# A helical minibinder against a DUF2620 domain

A methionine near the start of a helix is the landmark of this site on a DUF2620 domain-containing protein from the Terrabacteria group. Beside it lie a second short helix and a glycine-rich loop, and the 94-residue minibinder lays its first two helices across this surface. All structures and outcomes here are model predictions, and none comes from an experiment.

Target sequence: MKIAIGGMQKREMEEAVKKACPEAETIVTTDMGAVPLLKDGRADYYFGACESGGGAAISILIGLMGYGKCCTVCKNGGKPNEEEIRKYVKDGKICFGMTVSNIDGTVPVLMKVLLEQENH

Starting binder: NLEEIEEKIEKLFAEFFKKNKKKFEILIKLILKNEAARKFVEKFMDKMEKLEVKLLKKYKKNSSKGFSEKTVEKQLQKFLKKEEKEMDKVLKKQ

Folding the sequences together gives this model.
């Protein structure tokens, strides 16, 4: 599993991913730099954190990858919802935005769902 | 409400990237090798985030005083039009 990391607090994001799945390959890049990695299959997913969980950080992925590929899995003041994330992954979402304030709460839930999809 | 304006801002930015997809694809190829392209991208992303924060703060403070979604949209469109021209200048030099 190869995860392109953009957005804010990239080191904290990378640490959270590695804690949830030590075998995951992480590619720390910019939001714009993640686009070719996803299109060329050099990354399977994009994770990006920002202040609100959506907004400016994920908008480049939405514009270049399409609304069908992108979602926000945790907004500021909210909690990740495992069932909602399963629906997103089933619908083909591969670009995941989240609030910087809950990387540690969001990444374990997101990784659990993605690992379930990969093992099936 | 605030969630609706956040979604509008996201949509406007996403539509800008979609409109300029080919230009951004060229910029992506250049950012590792070309200082002007890299500086434009870094400054654009920084300005975009700062403008979003500024407009949300103004909306929160002034929505009852006529600072509307239309005002946010107009200011975003003005910003994006200016950045589109700057992007074209950077790409022309390549």
């Amino acid at each position: 599993m190869k995860i392109a990391i953009g957005g804010m607090q990239k080191r904290e994001m990378e640490e959270a991913v590695k804690k949830a799945c030590p075998e995951a390959e992480t590619i720390v890049t910019t939001d714009m730099g993640a686009v070719p990695l996803l299109k060329d299959g050099r990354a399977d997913y994009y994770f990006g954190a920002c202040e609100s969980g959506g907004g400016a950080a994920i908008s480049i992925l939405i514009g270049l990858m399409g609304y069908g590929k992108c979602c926000t899995v945790c907004k500021n003041g909210g909690k990740p919802n495992e069932e909602e994330i399963r629906k997103y992954v089933k619908d083909g979402k591969i670009c995941f935005g989240m609030t910087v304030s809950n990387i540690d709460g969001t990444v374990p839930v997101l990784m659990k769902v993605l690992l379930e999809q990969e093992n099936h | 409400n605030l969630e609706e304006i956040e979604e509008k801002i996201e949509k406007l930015f996403a539509e800008f990237f979609k409109k300029n997809k080919k230009k951004f694809e060229i910029l992506i190829k250049l950012i590792l090798k070309n200082e002007a392209a890299r500086k434009f991208v870094e400054k654009f992303m920084d300005k975009m985030e700062k403008l979003e924060v500024k407009l949300l703060k103004k909306y929160k403070k002034n929505s009852s005083k006529g600072f509307s979604e239309k005002t946010v949209e107009k200011q975003l469109q003005k910003f994006l039009k200016k950045e589109e021209k700057e992007m074209d200048k950077v790409l022309k030099k390549q």

At the outset, binder helix 1 runs along target Ile58 to Leu64 and reaches the landmark, Met32, with its own Phe24 and Ile28. Binder helix 2 meets target Met32, Gly55 and Ala56. Each round mutates the running best, initially this starting binder.

## The flanks of helix 1

Round 1 tries Leu27→Arg, which likely ties with the running best on binding. The leucine has no steady contact with the target, and the arginine only grazes target Met32. Elsewhere, binder Glu15 gains a hydrogen bond to target Tyr67 while binder Glu25 loses its salt bridge to target Lys39, among other shifts with no apparent net effect. Leu27 stays.

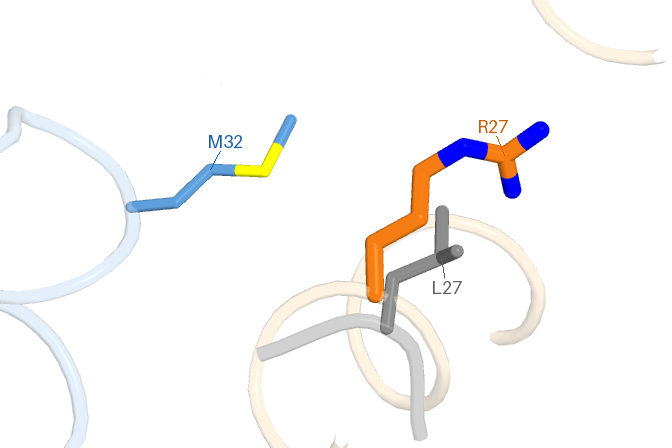
Leu27→Arg beside target Met32, with the old side chain in gray, the new one in orange and target residues in blue. These views use one predicted model apiece and draw its polar contacts as dashes; the text goes by what most predictions agree on, which may be fewer bonds.

The Lys18→Arg variant of round 2 is predicted to be an equivalent binder. The lysine rests against target Gly63, whereas the arginine just brushes Gly63 and Tyr67. One long, positive side chain seems as acceptable as the other here, and Lys18 is retained.

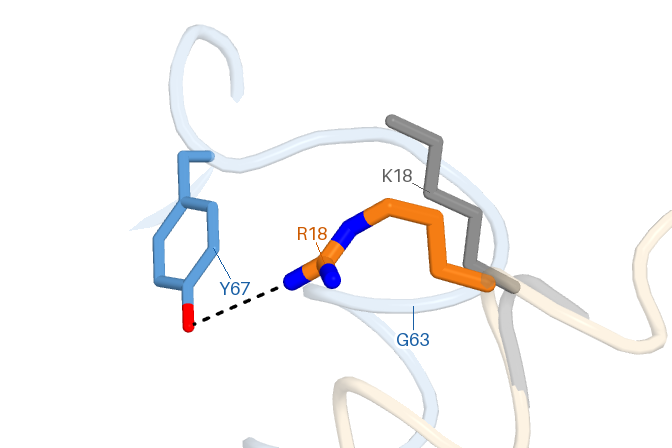
Lys18→Arg with target Gly63 and Tyr67.

Following Phe13→Leu/Leu27→Phe in round 3, the target is expected to be bound about as well as before. Binder Leu13 keeps the phenylalanine's contact with target Ala56 and adds Ser59, so a smaller hydrophobic group can apparently cover this spot. Phe27, like the leucine before it, finds no steady partner. Neither mutation is kept.

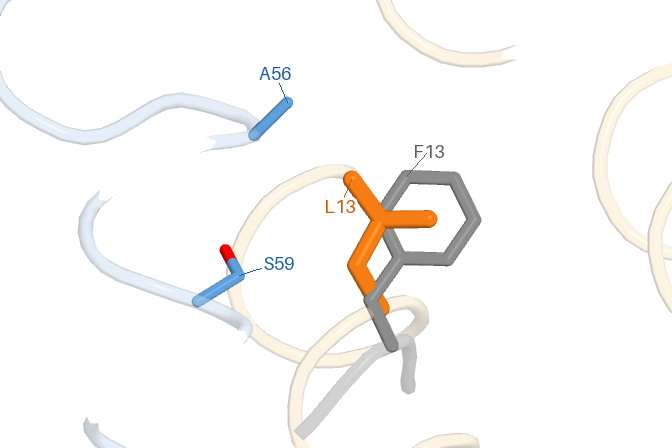
Phe13→Leu with target Ala56 and Ser59.

Round 4 brings Glu10→Met/Lys11→Arg, which likely wins on binding. Binder Glu10 lies against target Ile58 and Ile62, a greasy setting for a carboxylate, and methionine keeps those contacts while extending to target Gly54. Position 11 only skims target Tyr67 with either side chain. Nearby, binder Glu15 gains a hydrogen bond to that tyrosine, and binder Glu7 loses its salt bridge to target Lys75. The methionine is the more obvious explanation, but the mutations are not tested separately. Both pass into the new running best.

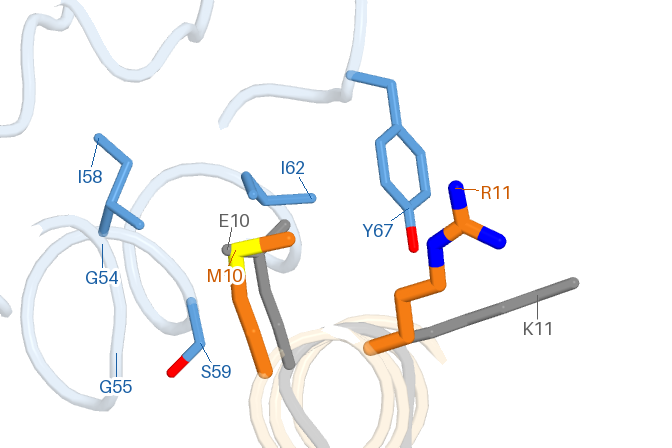
Glu10→Met/Lys11→Arg with target Gly54, Ile58, Ile62 and Tyr67.

In round 5, Glu7→Asp gives a binder of much the same predicted strength. The aspartate recovers the salt bridge to target Lys75 that the glutamate no longer holds. Exposed ion pairs often earn little, since water already satisfies both charges, and that may be the case here. Glu7 remains.

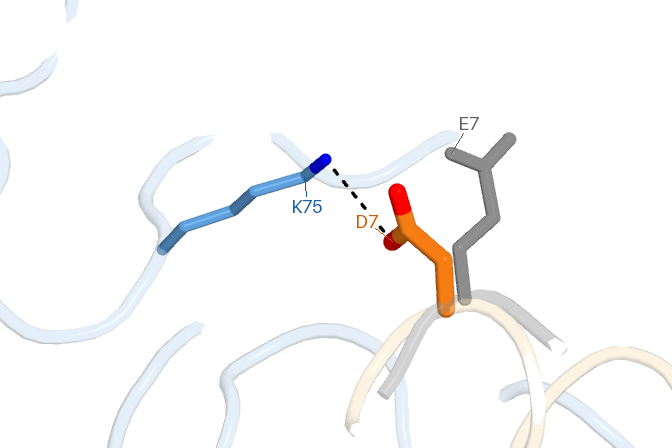
Glu7→Asp with target Lys75.

## Where the two helices face the target

After Phe17→Gly in round 6, the target is predicted to be bound worse than by the running best. The binder's phenylalanine spans target Met32, Ile60 and Gly63, and without it the model cannot place the binder reliably. Glycine presumably leaves a hole in the interface, and its flexibility may also loosen helix 1. The mutation is dropped.

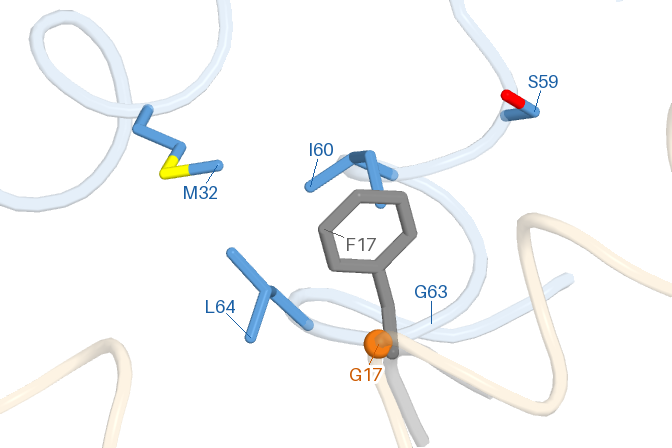
Phe17→Gly with target Met32, Ile60, Gly63 and Leu64.

Round 7, Glu49→Met, likely ties on binding. On binder helix 2, the glutamate hardly reaches target Met8, while the methionine settles against target Gly7 and Ala57. Binder Phe17 meanwhile loses touch with target Met32. The added hydrophobic contact brings no evident advantage, so Glu49 stays.

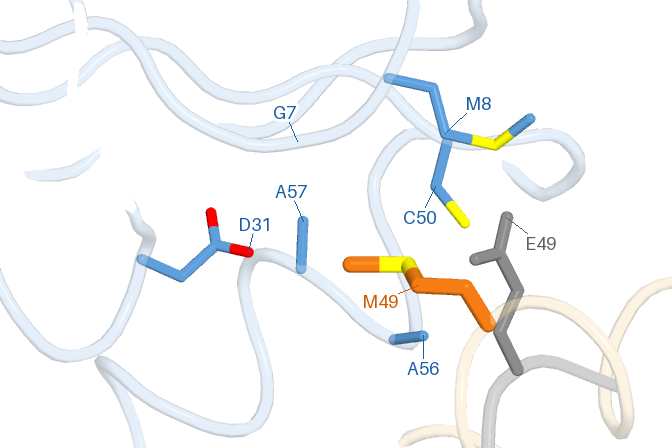
Glu49→Met with target Gly7, Met8 and Ala57.

The Met45→Phe variant of round 8 is a weaker binder in the prediction. Binder Met45 fits against target Met32 and Ile60, but the phenylalanine version has no trustworthy docked position. A rigid ring may be too bulky for a space that an unbranched chain can thread. It is not carried forward.

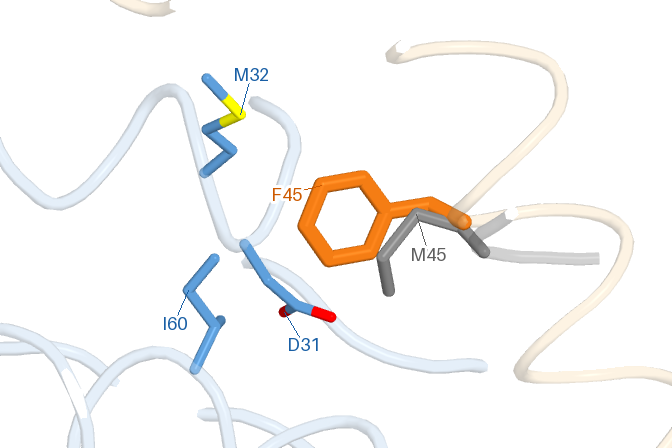
Met45→Phe with target Asp31, Met32 and Ile60.

With Phe17→Lys in round 9, the target is expected to be bound far worse. The ring's contacts with target Met32, Ile60 and Gly63 give way to an uncertain pose. Lysine would bring a charge into a nonpolar patch with no obvious counter-charge, a plausible reason for so large a loss. The running best is unchanged.

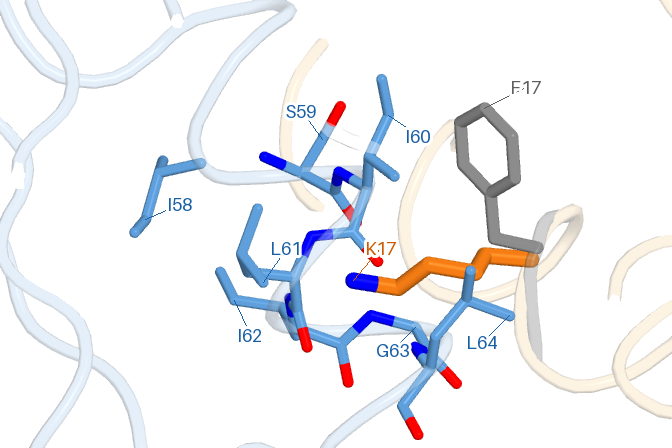
Phe17→Lys, laid onto the earlier design's pose, with target Ser59, Ile60, Gly63 and Leu64.

Round 10 combines Met10→Glu/Phe24→Met and likely loses on binding. In the running best, binder Met10 covers target Gly54, Ile58 and Ile62, and binder Phe24 lies on target Met32 and Leu64. The variant cannot be docked with confidence. Returning a charge to one hydrophobic patch could hurt, as could removing a ring from the other, and this pair cannot tell us which matters. Both are discarded.

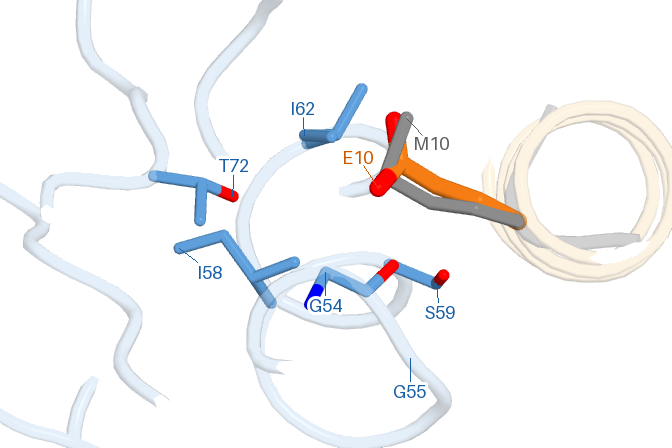
Met10→Glu with target Gly54, Ile58 and Ile62.

## Opposite target Ile60

Round 11's Phe17→Ile is predicted to be a stronger binder than the running best. Isoleucine keeps target Ile60 and Gly63, gives up Met32 and picks up Leu64. Around it the binder's aromatics readjust, with Phe44 now meeting target Met32 and Phe24 leaving Leu64. Target Gly63 has no side chain, so a compact hydrophobic residue may let the helices nestle together more neatly. Ile17 joins the running best.

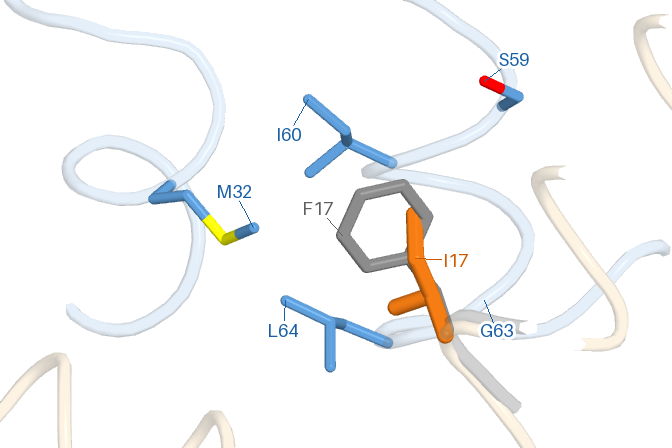
Phe17→Ile with target Met32, Ile60, Gly63 and Leu64.

Following Ile17→Leu in round 12, modelled binding is far worse. The isoleucine's seat on target Ile60, Gly63 and Leu64 is replaced by a pose too uncertain to interpret. These side chains are isomers, so hydrophobicity alone cannot be the requirement. Branching next to the backbone may suit the site, but phenylalanine was workable without it, and the contacts do not explain the size of the drop. Ile17 stays.

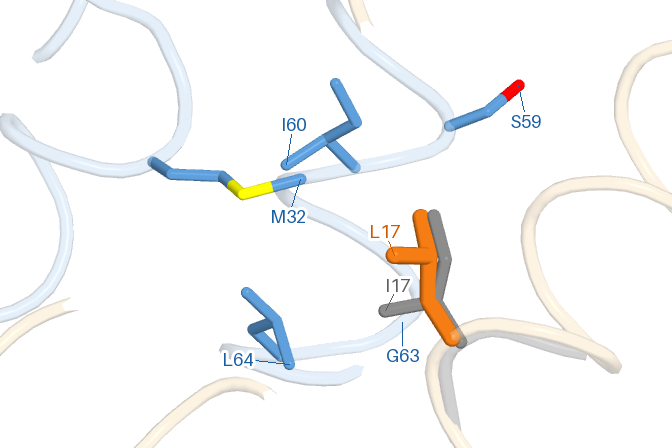
Ile17→Leu with target Ile60, Gly63 and Leu64.

Round 13 tries Met45→Glu, which likely wins on binding by a wide margin. Binder Met45 makes nonpolar contact with target Thr30, Met32 and Ile60. The glutamate still lies along Thr30 and Ile60, and it adds hydrogen bonds to the backbone of target Asp31 and Met32. These residues begin a helix, where backbone NH groups lack their usual partners, so the carboxylate probably caps that helix. This seems to outweigh the like charge of Asp31 nearby.

Further along, binder Glu52 gains contact with target Cys50 and a hydrogen bond to the backbone of target Glu51. The salt bridges from binder Glu3 and Glu25 to target Lys75 and Lys39, respectively, disappear. Glu45 is carried forward.

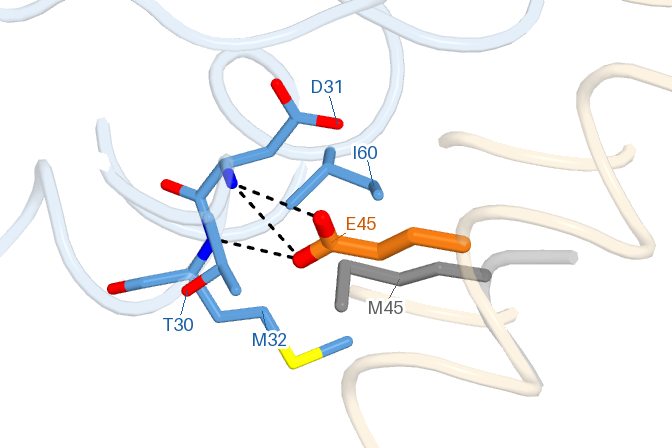
Met45→Glu with target Thr30, Asp31, Met32 and Ile60.

## The rim along helix 1

The Glu3→Gln variant of round 14 is computed to be an equivalent binder. Neither side chain holds a steady contact with the target, so removing this charge near the binder's N-terminus has little to disturb. Glu3 is retained.

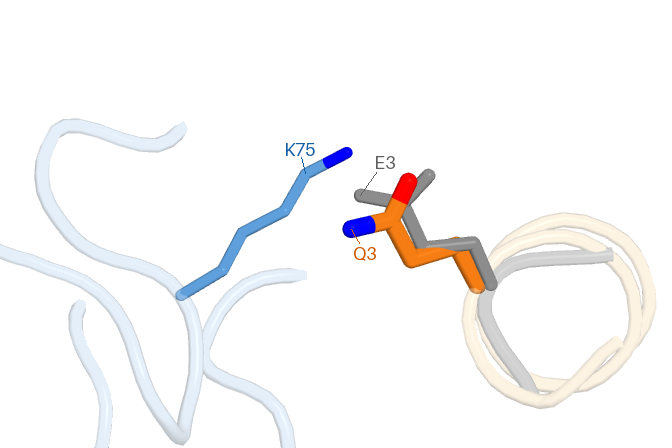
Glu3→Gln with target Lys75.

After Glu25→Tyr in round 15, the target should be bound about as well as by the running best, according to the model. The glutamate makes only glancing contact with target Lys39. The tyrosine leans on that lysine and hydrogen-bonds to the backbone of target Leu64, but these peripheral additions apparently count for little. Glu25 stays.

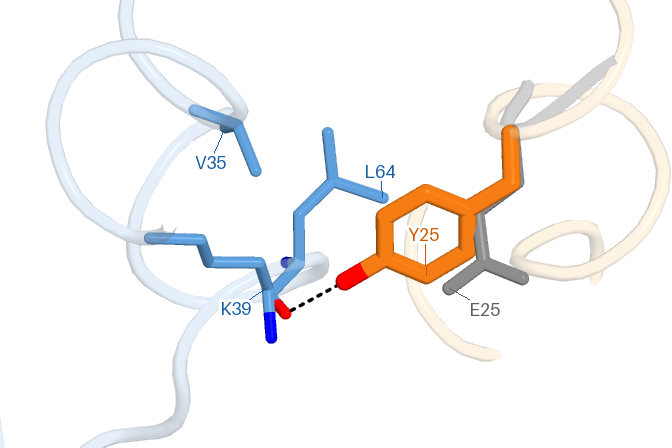
Glu25→Tyr with target Lys39 and Leu64.

Round 16, Glu7→Asp/Lys18→His, likely ties on binding. Binder Asp7 again forms a salt bridge to target Lys75 where the glutamate has none. Binder His18 keeps the lysine's contact with target Gly63 and adds a hydrogen bond to its backbone. As with the tyrosine, new polar contacts at the edge may merely replace bonds to water. Neither mutation is adopted.

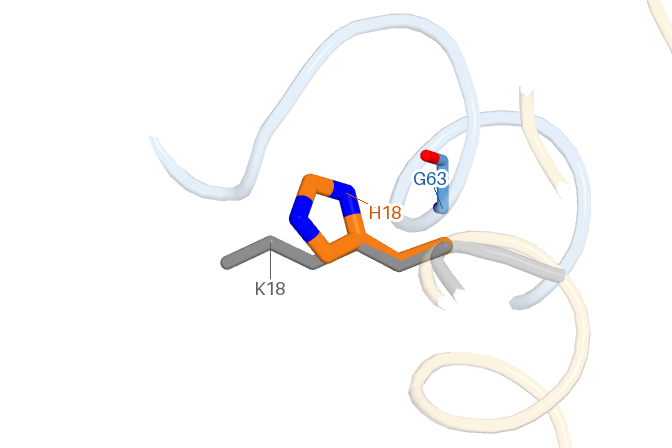
Lys18→His with target Gly63.

## Around target Met32 and the glycine-rich loop

Round 17's Glu45→Ala yields a far weaker predicted binder. Alanine loses the hydrogen bonds to the backbone of target Asp31 and Met32 and scarcely reaches target Ala56 and Ile60. Binder Val41 also lets go of target Thr30. Relief from the like charges near Asp31 evidently does not compensate. With methionine and phenylalanine also less favored here, the result supports the idea that the capping carboxylate is what counts. Glu45 stays.

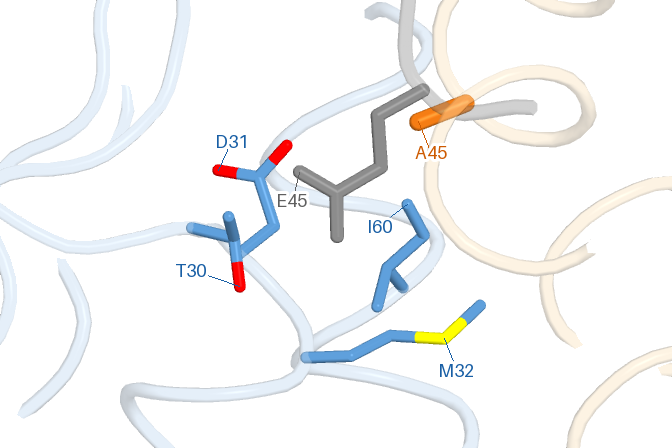
Glu45→Ala with target Thr30, Asp31, Met32 and Ile60.

Following Ile28→Met in round 18, the target is expected to be bound worse. Binder Ile28 sits on target Met32 and Pro36. Methionine keeps Met32 but trades Pro36 for Val35 and Leu64, and binder Glu52 loses contact with target Cys50. The stiffer, branched isoleucine may fit the proline better and cost less to immobilize. It remains in place.

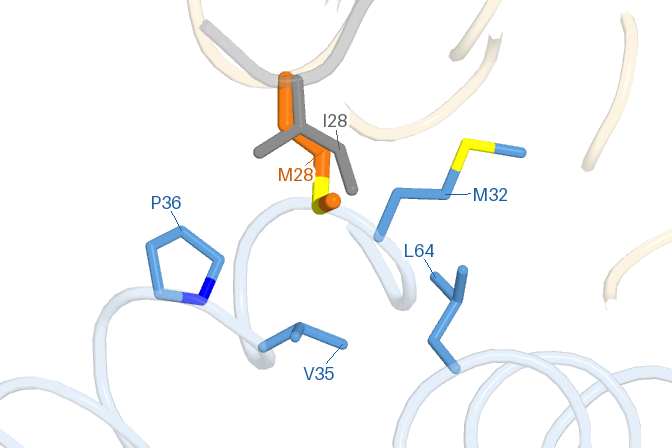
Ile28→Met with target Met32, Val35, Pro36 and Leu64.

Round 19 pairs Phe13→Arg/Glu52→Ala and likely loses heavily on binding. Binder Arg13 preserves the contact with target Ala56 and adds hydrogen bonds to its backbone and to target Ser59. Binder Glu52 lies along target Cys50, Glu51, Gly55 and Ala56, hydrogen-bonding to the Glu51 backbone and to Ser52, whereas alanine retains only a faint touch on Ser52. Binder Glu49 takes over the Cys50 contact and the backbone bond, without rescuing the design. Losing Glu52 is a plausible cause, but a partly buried arginine could also be costly. Neither mutation is kept.

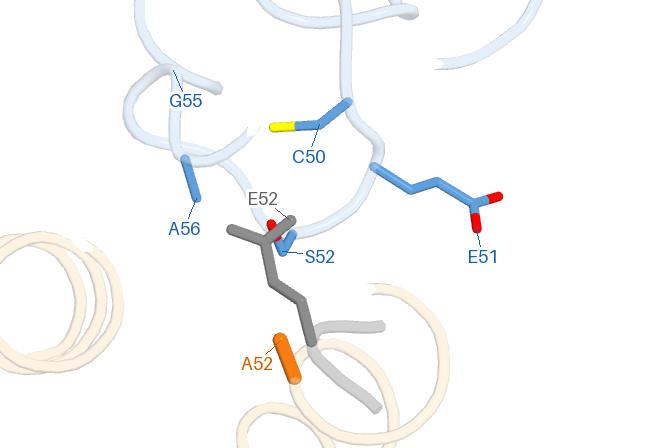
Glu52→Ala with target Cys50, Glu51, Ser52, Gly55 and Ala56.

## The whole interface

The best design overall comes from round 13. It carries Glu10→Met/Lys11→Arg/Phe17→Ile/Met45→Glu, has a confidently modelled interface, and is predicted to bind far better than the starting binder.

Final binder: NLEEIEEKIMRLFAEFIKKNKKKFEILIKLILKNEAARKFVEKFEDKMEKLEVKLLKKYKKNSSKGFSEKTVEKQLQKFLKKEEKEMDKVLKKQ

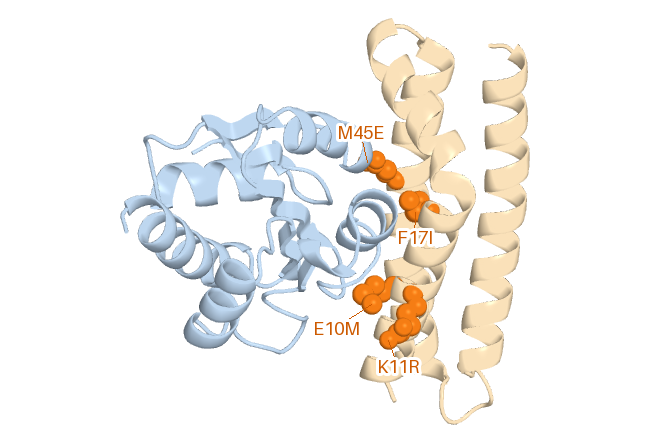
The final complex, with the target in pale blue, the binder in pale orange and the side chains that differ from the start as orange spheres.

The predictions favor a well-fitted hydrophobic stripe on binder helix 1. Position 17 does best with isoleucine against target Ile60, Gly63 and Leu64, and position 28 prefers isoleucine to methionine against target Met32 and Pro36. Binder Met10 by target Ile62 and binder Phe24 on target Met32 are worth keeping, though their evidence comes from paired mutations.

On helix 2, the predictions favor glutamate at position 45, bonded to the backbone of target Asp31 and Met32 despite the neighboring negative charge. Binder Glu52 against the glycine-rich loop also looks worth preserving, with less certainty.

They argue against glycine, lysine or even leucine at binder position 17, against phenylalanine or alanine at 45, and against combining Arg13 with Ala52. The substitutions tried at positions 3, 7, 18, 25, 27 and 49 make little predicted difference, even when they add a salt bridge or hydrogen bond. What this target appears to reward is close nonpolar fit in the center, with a carboxylate placed at the exposed start of its helix.